# An antibody Fv against PilT: reviewing the interface

The target is the twitching motility protein PilT, or possibly one domain of it. Its site is a mostly helical surface, edged by loops, where hydrophobic side chains lie among charged and polar ones.

Target sequence: MGIDTNVLLRMVLNDDAEQRVKALAFGEGLSAGAPGFVSLIVLVEFSWSLISRYRLPKEQMQAAIQRLLKIKTLLFEDFDAIVVALERSNSPQVDFADALIAEHNRNLGCSHTVTFDQRAAKSIASMELLA

Starting Fv: VH: QVQLVQSGAEVKKPGASVKVSCKASGYTFTGADINWVRQATGQGLEWMGWMNPKDGSTGYAQKFQGRVTMTRNTSISTAYMELSSLRSEDTAVYYCARDPPWFNILDPDDLAVWGQGTTVTVSS VL: QSVLTQPPSVSAAPGQKVTISCSGSSSNIGGLFVYWYQQLPGTAPKLLIYSNSKRPSGIPDRFSGSKSGTSATLGITGLQTGDEADYYCGTWDVKVPHADVFGGGTKLTVL

All structures and binding effects described here are computed, with none measured. Numbering is sequential along each chain. Binder residues are marked heavy or light, and unmarked residues belong to PilT.

## Heavy-chain loops and the CDR-L1 rim

The first variant combines heavy p.Trp102Arg and p.Phe103Trp in CDR-H3. Heavy Trp102 initially rests against Met11, Gly27, Glu28 and Ile71, while heavy Phe103 touches Leu24 and hydrogen-bonds through its backbone to Arg20. The pair is predicted to boost binding greatly and becomes the current lead. Heavy Trp103 covers Met11, Leu24, Gly27, Glu28, Ile71 and Leu74, and heavy Arg102 forms a salt bridge with Glu28. The swaps probably cooperate, keeping an indole on the hydrophobic patch while adding a complementary charge.

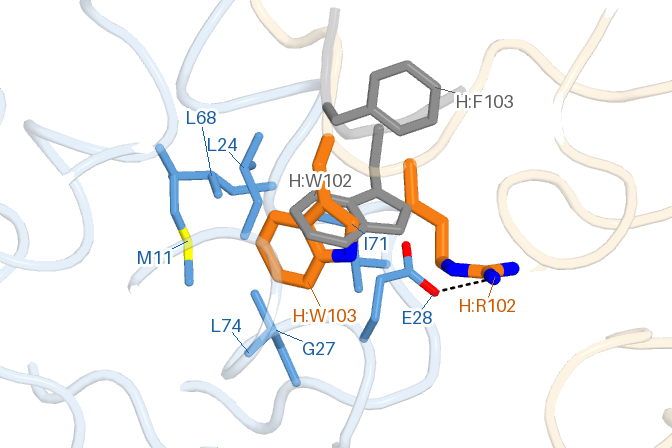
Heavy p.Trp102Arg and p.Phe103Trp near Met11, Leu24, Glu28 and Ile71, with old side chains gray, new ones orange and target residues blue. Dashes in these pictures mark polar contacts in a single prediction; the text goes by what most predictions agree on, which may be fewer bonds.

Next, heavy p.Arg102Tyr replaces the partner of Glu28, and light p.Leu32Asn replaces a leucine touching Gln66 and Val83. This variant is expected to be a much weaker binder. No reliable binding arrangement emerges, so contacts cannot explain the result.

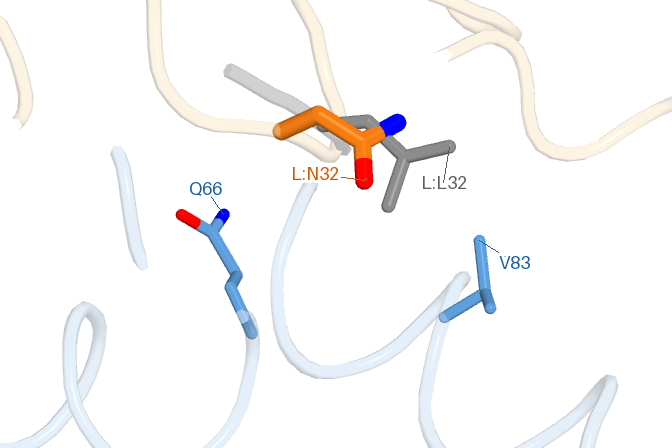
Light p.Leu32Asn with Gln66 and Val83.

Heavy p.Asp55His alters a CDR-H2 residue that meets Ser31 and the Ala32 backbone, while light p.Gly30Ser alters one whose backbone bonds to Asn90. The modelled interface deteriorates. The histidine bonds to the Leu30 backbone, the serine lies against Glu87, and light Ser26 loses its bond to Glu87. The new rim contacts apparently fail to repay the old.

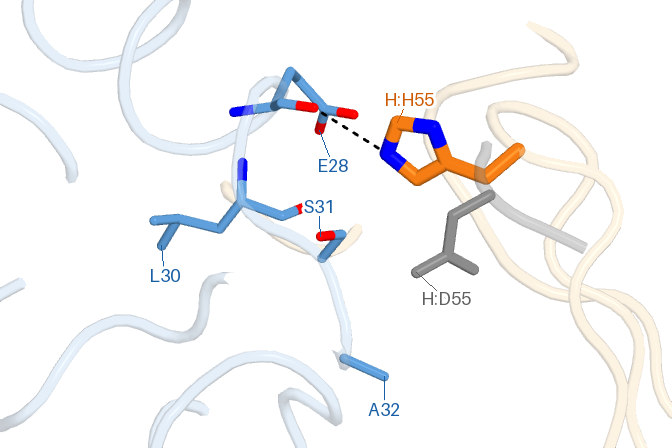
Heavy p.Asp55His beside Leu30, Ser31 and Ala32.

Heavy p.Pro101Glu and light p.Gly31Ala change residues whose backbones bond to Arg67 and Gln66, respectively. Together they are expected to enhance affinity, and both enter the current lead. The alanine now touches Val83. Heavy Glu101 keeps its backbone bond to Arg67, joined by the backbones of heavy Arg102 and heavy Asp107. Either the added methyl group or a better-seated CDR-H3 could be responsible.

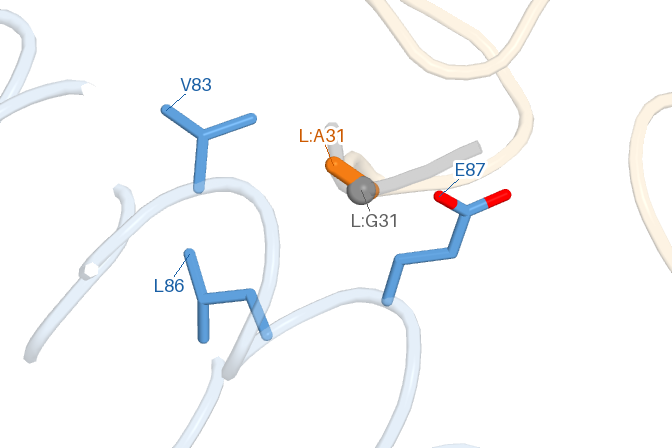
Light p.Gly31Ala near Val83, Leu86 and Glu87.

## CDR-H3 and the helix carrying Gln66 and Arg67

Heavy p.Glu101Trp revisits that Arg67 contact, alongside light p.Phe33Met, where the phenylalanine lies on Ala63 and Gln66. The combination is predicted to diminish binding. Although methionine also reaches Glu59 and Gln62, heavy Arg102 loses its bond to Arg67 and heavy Asp109 its packing against Arg67 and Lys70. The bulky tryptophan may unsettle the loop.

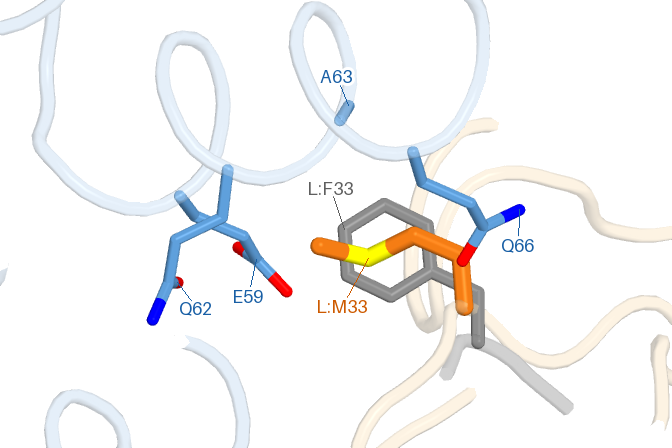
Light p.Phe33Met with Glu59, Gln62, Ala63 and Gln66.

Within CDR-H3, heavy p.Arg102Val replaces the residue linking Glu28 and Arg67, and heavy p.Leu106Ile reshapes a contact with Val12. A weaker binder is expected. Isoleucine still meets Val12, but valine touches only Ile71. The missing salt bridge is a plausible cause, though neither swap is tested alone.

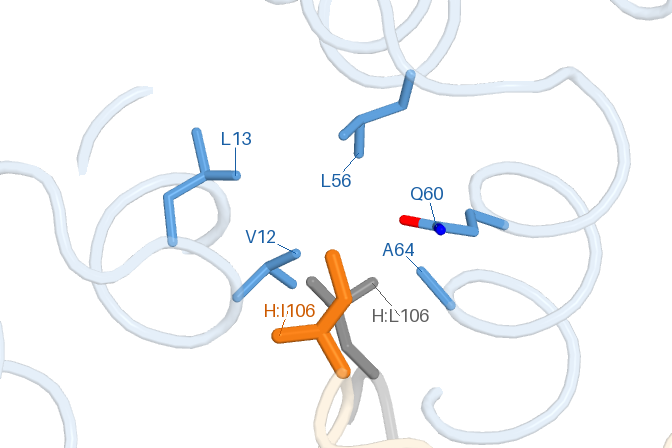
Heavy p.Leu106Ile near Val12, Leu56 and Ala64.

Heavy p.Trp103Tyr changes the ring on the Met11 patch, while light p.His98Asn changes a CDR-L3 residue touching Lys72 and bonding to the Lys70 backbone. These swaps are expected to reduce affinity. Tyrosine gains a backbone bond to Arg20 but misses Leu30 and Leu74, and asparagine retains only Lys72. Both smaller side chains may lack the necessary reach.

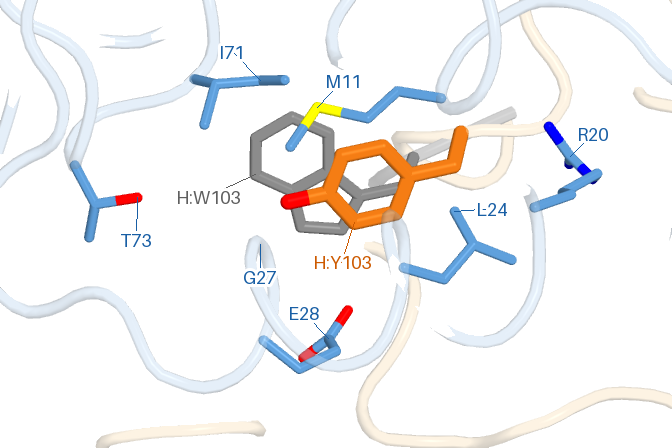
Heavy p.Trp103Tyr among Met11, Arg20, Leu24 and Ile71.

Heavy p.Leu106Phe and light p.Leu32Trp put aromatic rings where leucines meet Val12 and Gln66, respectively. The modelled interface deteriorates. Phenylalanine adds Leu56, Gln60 and Ala64, and tryptophan spreads over Leu69, Lys70, Phe79 and Val83. However, heavy Asp109 cedes its Lys70 salt bridge to heavy Asp110, suggesting that the bulk disturbs neighboring polar contacts.

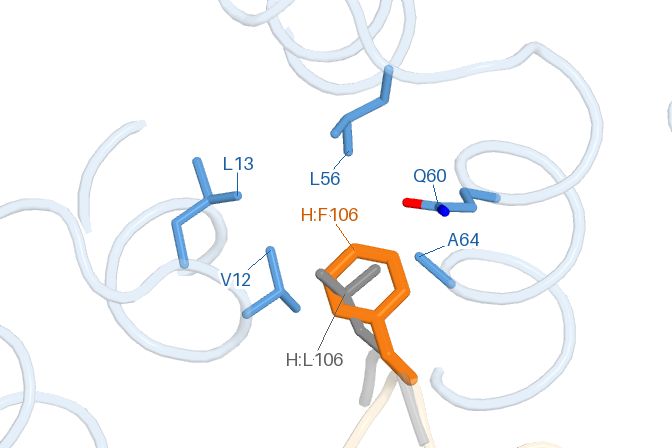
Heavy p.Leu106Phe with Val12, Leu56, Gln60 and Ala64.

## Around Lys70 and Lys72

Light p.Leu32Tyr again changes the leucine on Gln66, now with light p.Asp100Leu at a salt bridge to Lys70. This variant is predicted to diminish binding sharply. The Fv shifts, tyrosine meets Phe79, and the new leucine finds no lasting partner. Heavy Asp109 also loses its bridge to Lys70. A new hydrogen bond from light Tyr35 probably compensates the lysine poorly.

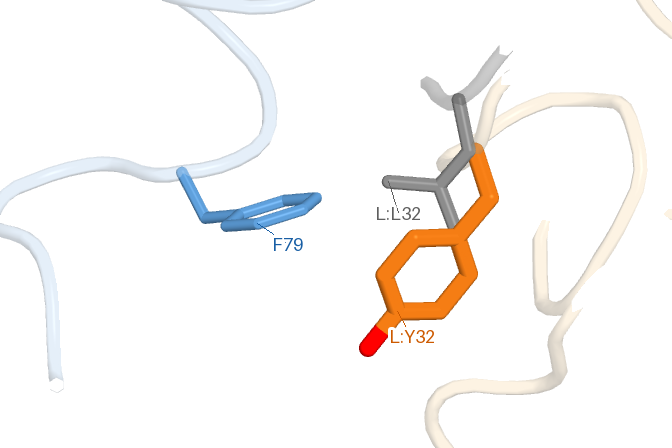
Light p.Leu32Tyr near Phe79, with the previous binder superimposed on the new pose.

Heavy p.Asp107Asn changes a residue whose backbone bonds to Arg67, and light p.His98Tyr replaces the histidine at Lys70 and Lys72. Predicted binding is essentially unchanged, so the current lead stays. Asparagine makes no persistent contact, while tyrosine lies against both lysines. Added packing may offset the lost hydrogen bonds.

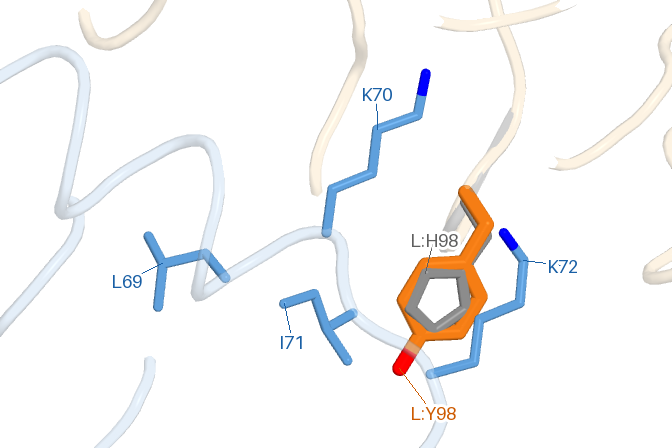
Light p.His98Tyr beside Lys70 and Lys72.

In CDR-H1, heavy p.Asp33Pro alone replaces a salt-bridge partner of Lys72. It is expected to reduce affinity severely. Proline only grazes the lysine, and heavy Arg102 loses its bonds to Glu28 and Arg67. Both the missing charge and proline's constrained backbone could contribute.

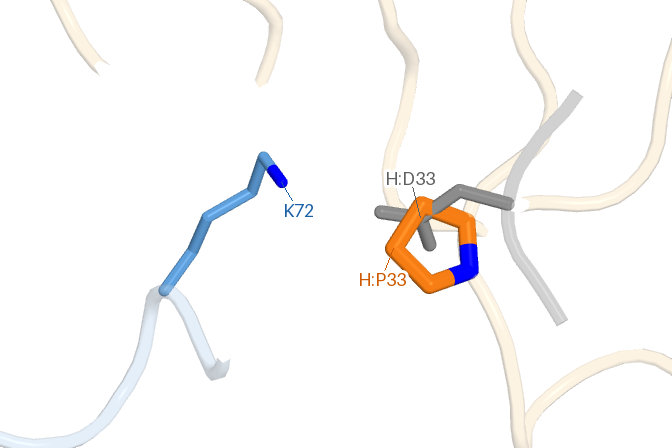
Heavy p.Asp33Pro with Lys72.

Heavy p.Trp50Asn replaces a ring resting on Lys72, and heavy p.Asp109Gln an acid that touches Arg67 and pairs with Lys70. Expected affinity stays about level, and neither swap is kept. Asparagine hydrogen-bonds to Lys72, perhaps making up for a glutamine that holds no stable contact.

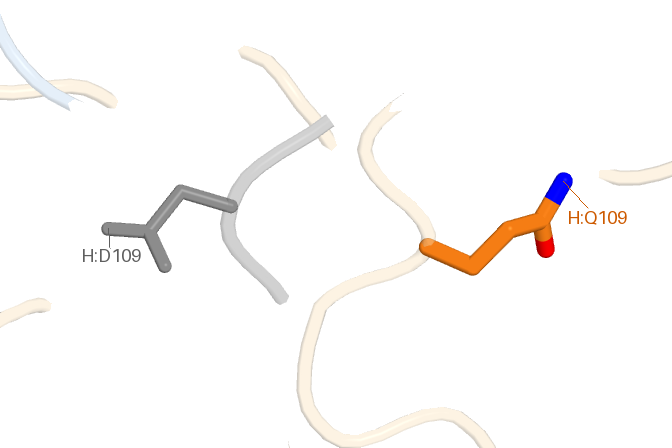
Heavy p.Asp109Gln, with the previous binder overlaid on the new pose and no target residue near enough to draw.

## Light-chain contacts from Gln66 to Val83

Light p.Ala31Tyr changes the alanine on Val83, while light p.Phe33Leu changes the residue that covers Ala63 and bonds through its backbone to Gln66. A far weaker binder is expected. Tyrosine reaches Glu87 and gains a backbone bond to Gln66, whereas leucine loses its own. CDR-H3 contacts with Arg67 also rearrange, so the large tyrosine may alter how the Fv sits, though its effect is not isolated.

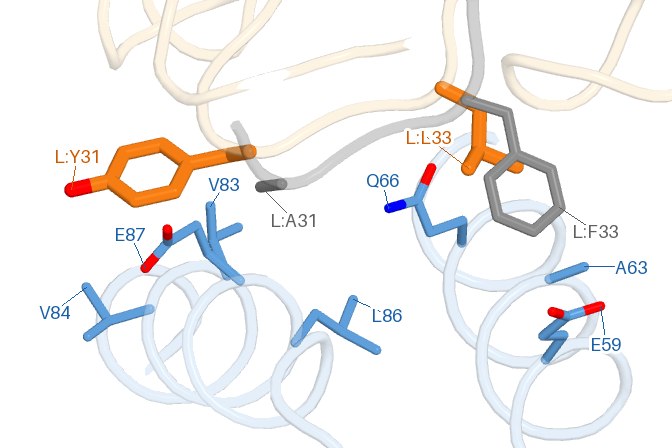
Light p.Ala31Tyr and p.Phe33Leu near Ala63, Gln66, Val83 and Glu87.

Light p.Asp100Trp, on its own, exchanges the CDR-L3 acid paired with Lys70. The swap is predicted to diminish binding. Tryptophan scarcely reaches the lysine. Together with the earlier leucine variant, this suggests that the position needs negative charge more than hydrophobic surface.

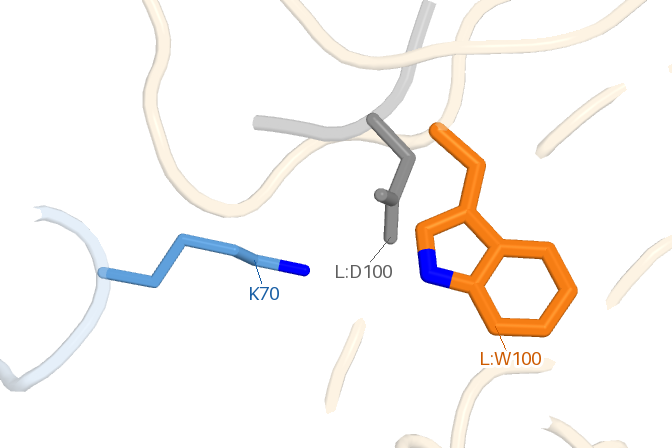
Light p.Asp100Trp beside Lys70.

Light p.Phe33Asp puts a small acid in place of the ring on Ala63 and Gln66. The modelled interface improves, and this variant becomes the current lead. Aspartate gives up Ala63 but keeps the backbone bond to Gln66 and adds a side-chain hydrogen bond to it. Elsewhere, heavy Asn104 bonds to Arg20. The extra bond to Gln66, which neither methionine nor leucine supplies, is a likely explanation.

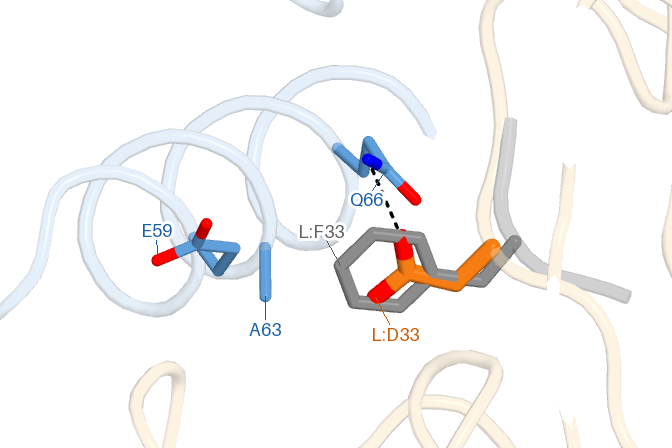
Light p.Phe33Asp with Glu59, Ala63 and Gln66.

## The whole interface

This last variant is the best overall and is expected to be a much stronger binder than the start. It carries heavy p.Pro101Glu, p.Trp102Arg and p.Phe103Trp, with light p.Gly31Ala and p.Phe33Asp.

Final Fv: VH: QVQLVQSGAEVKKPGASVKVSCKASGYTFTGADINWVRQATGQGLEWMGWMNPKDGSTGYAQKFQGRVTMTRNTSISTAYMELSSLRSEDTAVYYCARDPERWNILDPDDLAVWGQGTTVTVSS VL: QSVLTQPPSVSAAPGQKVTISCSGSSSNIGALDVYWYQQLPGTAPKLLIYSNSKRPSGIPDRFSGSKSGTSATLGITGLQTGDEADYYCGTWDVKVPHADVFGGGTKLTVL

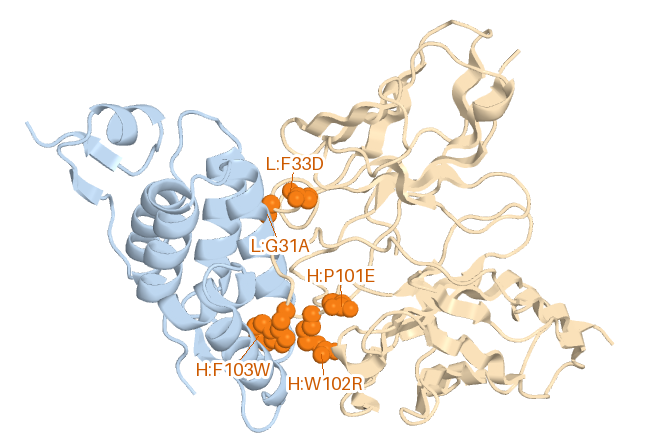
The final complex, with PilT pale blue, the binder pale orange and side chains that differ from the start as orange spheres.

The predictions favor a hydrophobic CDR-H3 core, with tryptophan at heavy 103 over Met11, Leu24 and Ile71, and aliphatic residues at heavy 105 and 106 against Val12. The loop's backbone holds Arg67, while light Trp92 and light Val94 cover Leu69, Phe79 and Val83. Around this core they favor matched charges: arginine at heavy 102 for Glu28, and aspartates at heavy 33 for Lys72 and light 100 for Lys70. Light 33 is best served by a small hydrogen-bonding partner for Gln66.

Single swaps argue most directly against replacing heavy Asp33 or light Asp100. Paired swaps suggest, less firmly, avoiding large aromatics at light 31, light 32, heavy 101 and heavy 106. Extra contact area is not predicted to help this interface when it disturbs the surrounding salt bridges and hydrogen bonds.